Student: A tryptophan on a target loop marks one side of this site, next to helices rich in nonpolar residues. The target is a STAS/SEC14 domain-containing protein from Gammaproteobacteria, possibly just one domain of it.

Target sequence: MLRIAPFKSDAEHVVPLEVDGEIGAQDFSNIVSTIEKRLEQHDTLRLYVEIKSLGGMSASTVFSELKDSIKHWDRFDKLAVVTDVEGVRTATTVIDKLAPKLECKTYRFDERESARQWVTA

Starting minibinder, 84 residues: DSSSSWSDEEWKEFDKMQDELIELAMELKKKARKSGDKKLMDKLWLIAFLLLVINIFAASSDESFEDYKELLEEIKSIIEELMQ

The two are predicted to dock like this:
């Protein structure tokens, strides 16, 4: 499941997402609708993504949905990824090289308050 | 470290393919800056997110290297089409 997560900040330019198991096309559609609505009120948005479980989901499913469902990638300026999945830290190097205006940081779950503060700042 | 079942050779090929894609995407980035093409810049950010996803899944997946190689080839095709 991919859903809009609770976010205690009044920072409506931050889109808080939770990934917990398999992600469906309706999940991506809901996120797209939220993003488009918030872009009507903010020039740029930020993403806060908690990855609790990838639960049997294939990389190809997420790949296809990202490719087809989400637009306006260049209107994001911060991405915080909260996960205990190993190896994610290496992956942010790609963002640094290809999308340098997007700041990307990874955090463990026991650091998620730091992630919330950073992405809101 | 990864919990995947990939061999050392498969990890080396994965890293090599990814490095080659990043270099190719950086050439596309130079084209996008010169032209000021915002749609092209959006595609570069999509490519970055796709590679991020692949790295997250590769670190924790029991899927075959061949499945991921197909995804990397798809990204390569996207970049090559945009370079035209």

Tutor: That is the target's Trp73. Every structure and outcome here is computed, with no binding measurements behind it. Each design is compared with the template, the best design so far.

Student: Binder Phe57, in helix 2, lies against target Leu54, Met57, Ser58, Ala59 and Val62. Tell me what Phe57Met does to affinity.

Tutor: It leaves predicted affinity about the same. Methionine keeps target Met57, Ala59 and Val62, so a flexible nonpolar chain seems an adequate stand-in. The starting design remains the template.

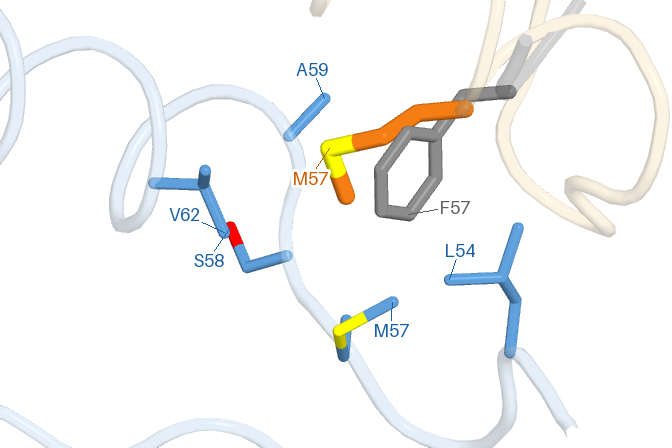
Phe57Met beside target Leu54, Met57 and Val62, with the old side chain gray, the new one orange and target residues blue. Only one of the repeated predictions is pictured each time, with dashes for its possible hydrogen bonds; the text counts only contacts that most of the models share.

Student: Binder Asp42, in helix 2, hydrogen-bonds to the backbone of target Trp73 and Asp74, close to the latter's negative charge. Binder Glu74, in helix 3, touches target Phe63 and pairs with Lys67. What are Asp42Lys and Glu74Phe likely to do to binding?

Tutor: Likely very little. The lysine forms a salt bridge with target Asp74, and the phenylalanine meets Phe63. Losing the backbone bonds and the Lys67 pairing may offset those gains.

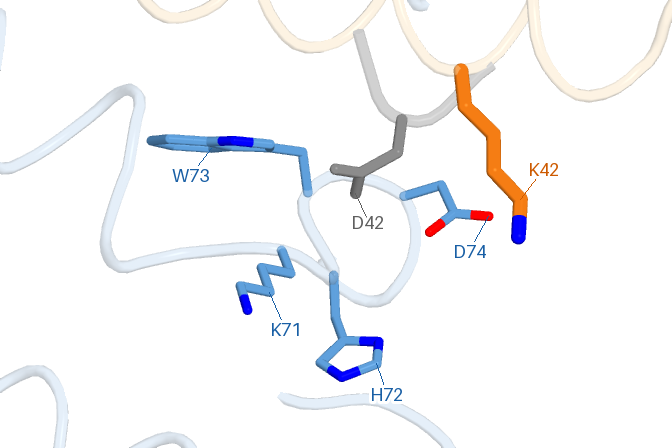
Asp42Lys near target Trp73 and Asp74.

Student: Binder Leu71, in helix 3, contacts target Ala59, Ser60 and Phe63. For Asp42Arg with Leu71Arg, which way does binding move?

Tutor: The model shows no real shift. Arg42 pairs with target Asp74, while Arg71 keeps Ser60 and Phe63, perhaps using its hydrocarbon stem as leucine would.

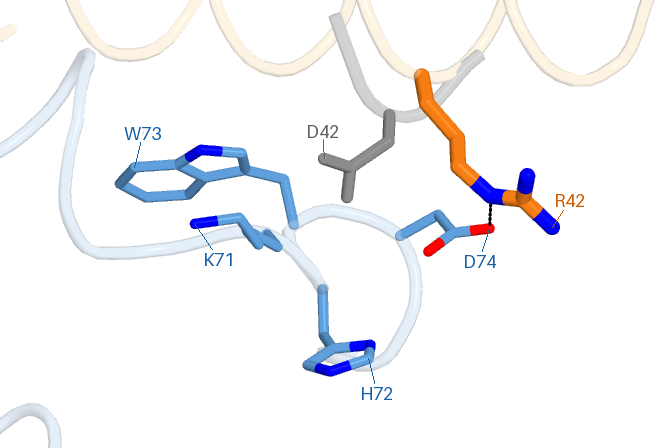
Asp42Arg near target Trp73 and Asp74.

Student: In binder helix 2, Leu50 touches target Phe63, and Leu52 touches Ala91 and Ile95. Is combining Asp42Gln, Leu50Ile, Leu52Ala and Leu71Lys likely to be harmful?

Tutor: Yes, predicted binding weakens. Ile50 and Ala52 keep their partners, but Gln42 only grazes target Lys71, and the binder's new lysine leaves Phe63 for Ser58 and Ala59. Lost backbone bonds and poorer cover of Phe63 could both contribute.

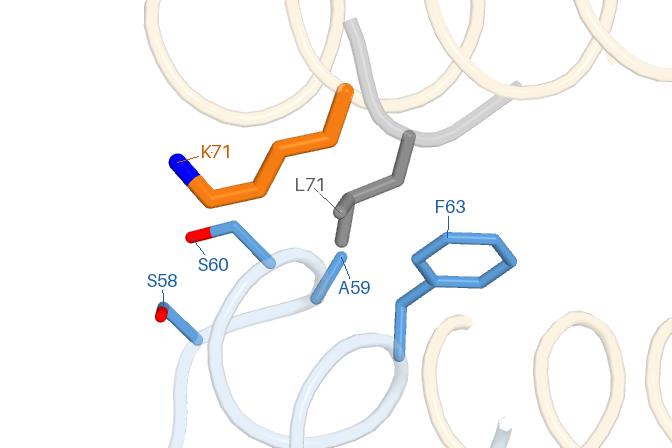
Leu71Lys among target Ser58, Ala59, Ser60 and Phe63.

Student: Binder Phe49, in helix 2, reaches target Trp73, Leu79 and Leu102. Tell me what Asp42Ala, Phe49His, Leu52Ile and Phe57Tyr do together.

Tutor: They lower predicted affinity. Ala42 has no lasting contact, His49 keeps only target Trp73, Ile52 only Ile95, and Tyr57 loses Met57 and Ser58. Polar histidine may suit the leucine-lined patch poorly, though no substitution is isolated.

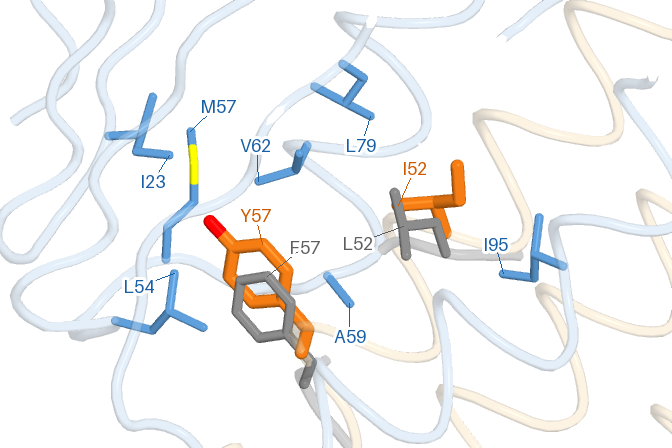
Phe57Tyr and Leu52Ile with target Leu54, Ala59, Val62 and Ile95.

Student: Binder Ala48, in helix 2, sits against target Ile95 and Leu98. What are Ala48Phe and Leu71Ile likely to do?

Tutor: Likely diminish binding greatly. The model finds no dependable placement for the binder, so contacts cannot explain it. My inference is that a ring crowds the space alanine occupies, although Ile71 may contribute.

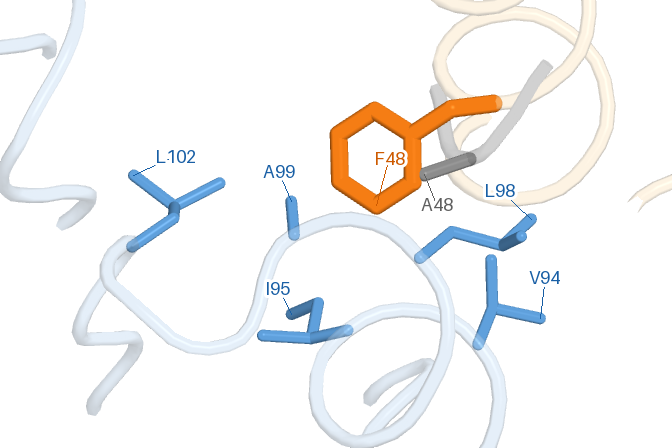
Ala48Phe beside target Val94, Ile95 and Leu98.

Student: Binder Ser60, in a loop, just brushes target Leu54 and Val85. Which direction does binding take with Phe49His, Leu52Arg, Ser60Asp and Glu74Pro?

Tutor: Steeply downward in the prediction, with no reliable bound arrangement. Arginine would bring charge into a nonpolar patch, and proline could disrupt binder helix 3, but these remain suspicions.

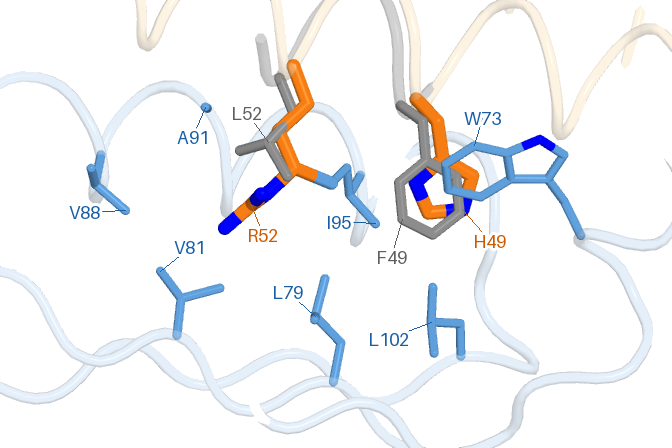
Leu52Arg and Phe49His with target Trp73, Leu79, Ala91 and Ile95.

Student: Binder Ile75, in helix 3, touches target Phe63. Is Ile75Val likely to be harmful?

Tutor: No, likely neutral. Valine still reaches Phe63, so the extra carbon seems dispensable. Binder Asp42 also loses its backbone bonds, without an evident penalty.

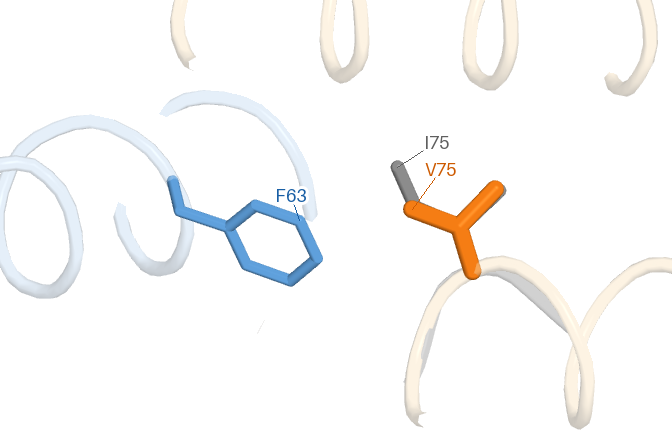
Ile75Val beside target Phe63.

Student: Binder Lys38, in helix 2, has no stable target partner. Tell me what Lys38Arg with Glu74Phe does to affinity.

Tutor: It lowers predicted affinity. Arg38 gains a salt bridge with target Asp74, but Phe74 hardly reaches Phe63, and both the Lys67 pairing and binder Asp42's backbone bonds disappear. Glu74Phe was tolerated alongside Asp42Lys, so context apparently matters.

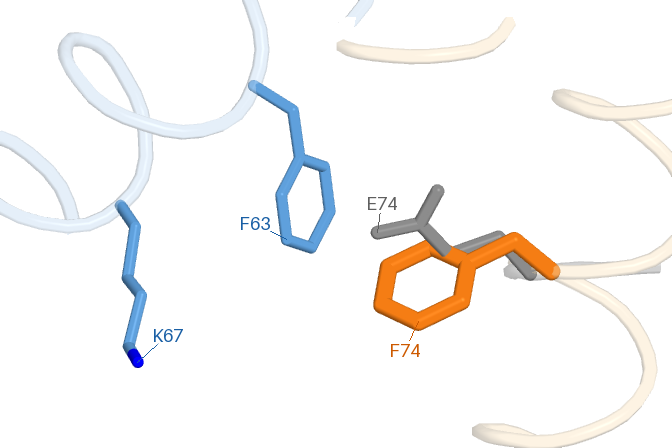
Glu74Phe near target Phe63 and Lys67.

Student: Binder Leu50 and Glu74 both contact target Phe63. What are Leu50Asp and Glu74Gln likely to do?

Tutor: Likely diminish binding. Both new residues only skim Phe63, and the salt bridge to target Lys67 is gone. A short, charged aspartate is probably poor cover for an aromatic ring.

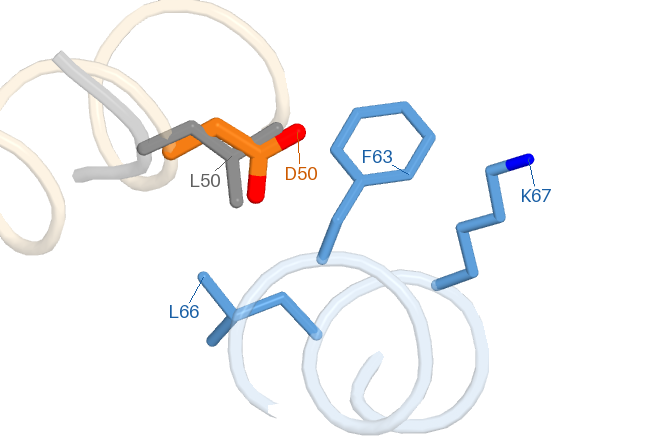
Leu50Asp near target Phe63, Leu66 and Lys67.

Student: Binder Arg33, in helix 1, grazes target Pro100. For Arg33Met, which way does binding go?

Tutor: No real change is predicted. Methionine makes no persistent contact, suggesting this position lies outside the working interface.

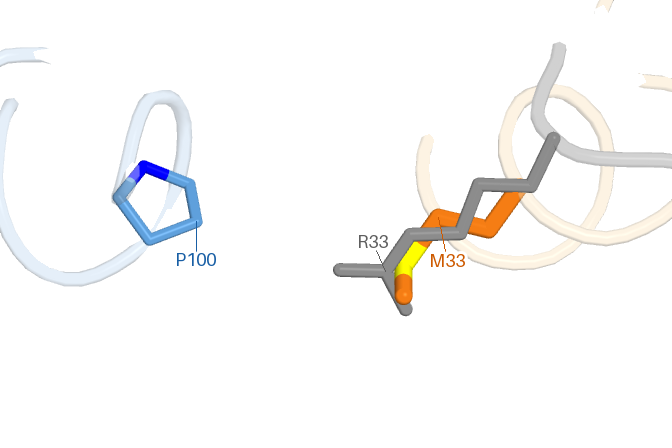
Arg33Met near target Pro100.

Student: Binder Trp45, in helix 2, spans target Trp73, Asp74, Ala99, Lys101 and Leu102. Is Trp45Leu with Ala48Gly likely to be harmful?

Tutor: No, likely neutral. Leucine keeps those partners except Lys101, while glycine only brushes target Val94, Ile95 and Leu98. Neither position seems to need bulk. The template is still the starting design.

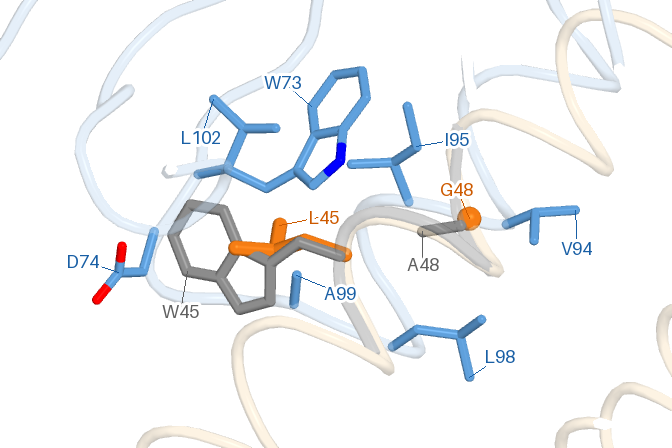
Trp45Leu and Ala48Gly with target Trp73, Ile95, Leu98 and Leu102.

Student: Binder Lys29, in helix 1, hydrogen-bonds to target Lys97's backbone and touches Pro100. Binder Leu46, in helix 2, touches target Trp73. Tell me what Lys29Leu, Asp42Asn, Leu46Lys and Ile75Val do.

Tutor: They raise predicted affinity, and this becomes the template. Leu29 settles on target Leu98, and Val75 keeps Phe63. Asn42 retains the backbone bonds without a negative charge beside target Asp74, while Lys46 keeps Trp73 and bonds to Lys67's backbone. Relieved repulsion and added packing may both help. Ile75Val was neutral alone, and the others cannot be separated.

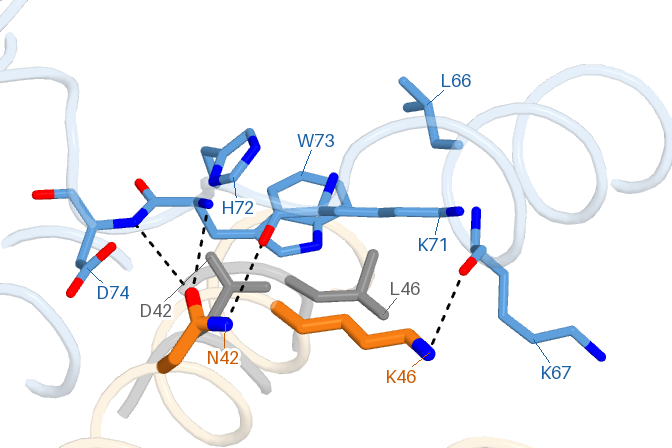
Asp42Asn and Leu46Lys with target Lys67, Trp73 and Asp74.

Student: Binder Ala25, in helix 1, rests on target Leu98. What's Ala25Leu likely to do?

Tutor: Likely diminish binding sharply. Leucine still touches Leu98, but binder Met26 loses target Lys97. That small contact change hardly explains the drop; the larger side chain may wedge the helix away.

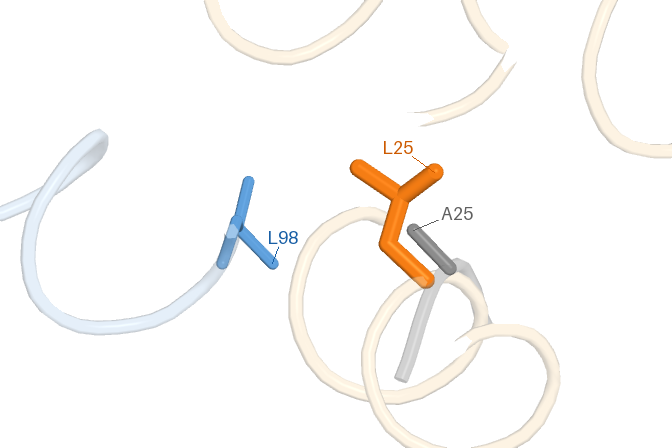
Ala25Leu beside target Leu98.

Student: The template still has Trp45 stretching from target Trp73 to Leu102. Which direction does binding take with Trp45Ala?

Tutor: Upward: predicted binding improves, and Ala45 joins the template. Alanine touches only target Trp73, but binder Leu29 gains target Pro100, and binder Ala48 gains Ile95. Removing the ring may let the neighbors seat better, something leucine's intermediate size might not achieve.

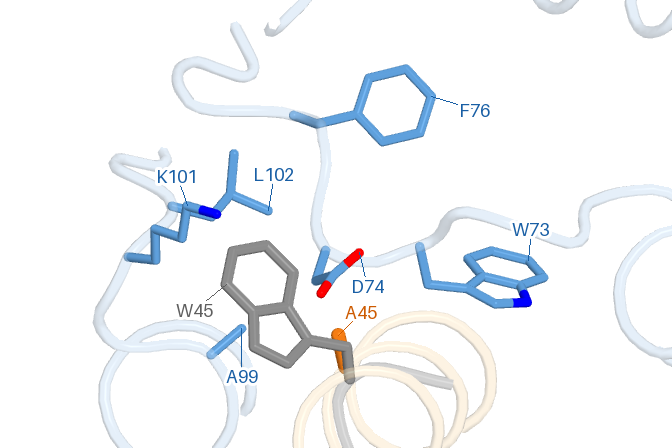
Trp45Ala with target Trp73, Ala99, Lys101 and Leu102.

Student: Binder Glu63, in a loop, touches target Ser58 and bonds to Ala59's backbone. Is Glu63Tyr with Phe57Asp likely to be harmful?

Tutor: Yes, likely harmful. Asp57 bonds to the backbone of target Ser58 and Ala59 but gives up Leu54 and Val62, while Tyr63 shifts to Gly56 and Met57. The new hydrogen bonds probably cannot repay the lost nonpolar packing.

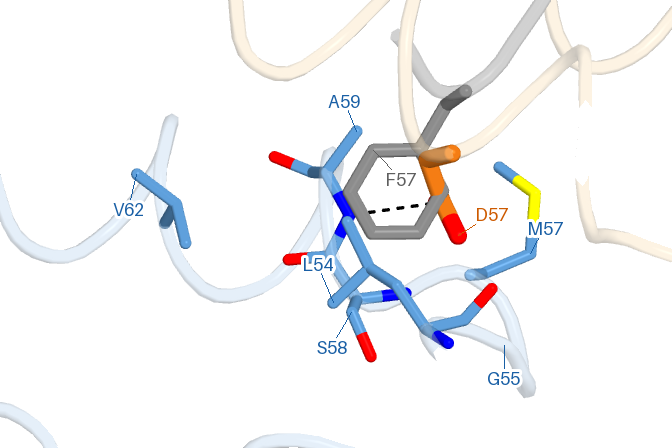
Phe57Asp among target Leu54, Ser58, Ala59 and Val62.

Student: Binder Leu51, in helix 2, contacts target Val94, and Ala48 still faces Ile95 and Leu98. Tell me what Ala48Val with Leu51Arg does.

Tutor: It lowers predicted affinity greatly, leaving no trustworthy model of the complex. Crowding at 48 would fit the Ala48Phe result, but arginine against a nonpolar helix could also be responsible.

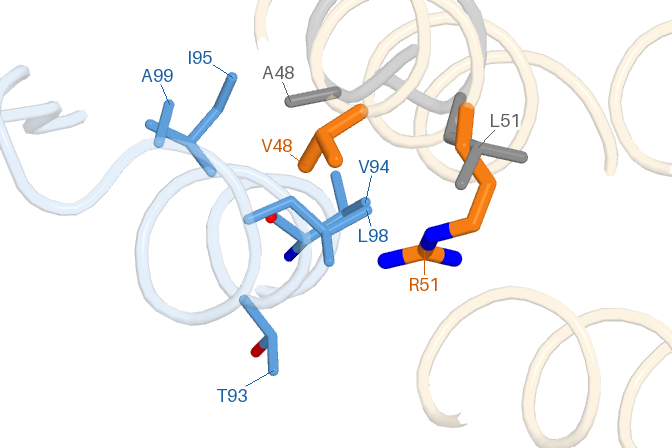
Ala48Val and Leu51Arg, overlaid on the template's pose, with target Val94, Ile95 and Leu98.

Student: Binder Leu52 now touches target Ala91, Thr92 and Ile95. Binder Tyr68, in helix 3, touches target Ala59. What are Leu52Ala and Tyr68Phe likely to do?

Tutor: Likely enhance binding, and both enter the template. Ala52 keeps target Ala91 and Ile95, and Phe68 keeps Ala59. Binder Phe49, Asn55 and Ile56 gain target Ile95, Thr90 and Ala91 respectively, suggesting a closer fit. Leu52Ala also appeared in an earlier design with weaker predicted binding, so its own contribution is uncertain.

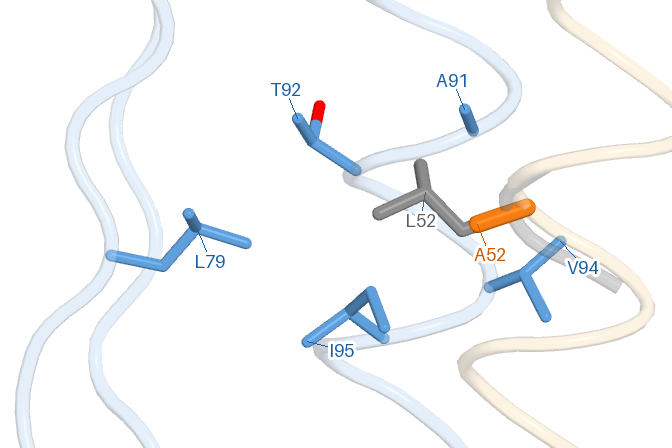
Leu52Ala beside target Ala91, Thr92 and Ile95.

Student: Binder Ile56, in helix 2, contacts target Val88 and Ala91. The binder's Ala59, in the following loop, grazes target Glu86 and Gly87. For Ile56Leu with Ala59Pro, which way does binding move?

Tutor: Upward in the prediction, and both are kept. Leu56 reaches target Ile51 and Leu54 as well as Val88, and Pro59 rests on Glu86 and Gly87. Binder Ser61 and Asp62 gain hydrogen bonds to target Gly56's backbone, although binder Glu74 loses its salt bridge. Leucine's shape may reach deeper while proline steadies the loop.

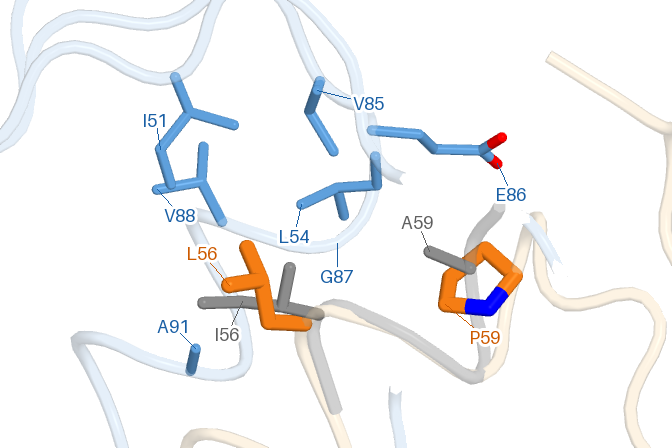
Ile56Leu and Ala59Pro with target Ile51, Leu54, Glu86, Gly87 and Val88.

Student: Which design is best overall?

Tutor: That last one, predicted to bind far better than the start, with a confidently modelled interface. It carries Lys29Leu, Asp42Asn, Trp45Ala, Leu46Lys, Leu52Ala, Ile56Leu, Ala59Pro, Tyr68Phe and Ile75Val.

Final sequence: DSSSSWSDEEWKEFDKMQDELIELAMELLKKARKSGDKKLMNKLAKIAFLLAVINLFAPSSDESFEDFKELLEEVKSIIEELMQ

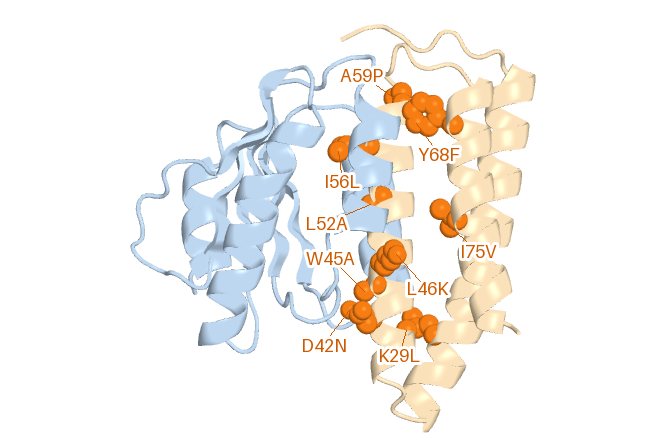
The final complex, with the target pale blue, the binder pale orange and side chains that differ from the start as orange spheres.

Student: So what does this target want from a binder?

Tutor: The predictions favor a closely fitting nonpolar face on binder helix 2. Phe49 meets target Trp73, Ile95 and Leu102; Leu51 covers Val94; Leu56 reaches Ile51, Leu54 and Val88; and phenylalanine or methionine at 57 covers Val62. Binder Leu50, Ile54, Leu71 and Val75 surround target Phe63.

They also favor small residues between those anchors. Alanine at binder 25 and 45 has the clearest support, from single substitutions, while the case at 48 and 52 rests on combinations. At the edges, the best model uses binder Asn42 and Lys46 to hydrogen-bond with the target backbone around Trp73 and Lys67, and a Pro59 loop that bonds to target Gly56.

The predictions argue against bulk at binder 25 and probably 48, and, less directly, against polar or charged replacements at 49, 50, 51, 52 and 57. New salt bridges to target Asp74 bring no predicted gain in the combinations tried.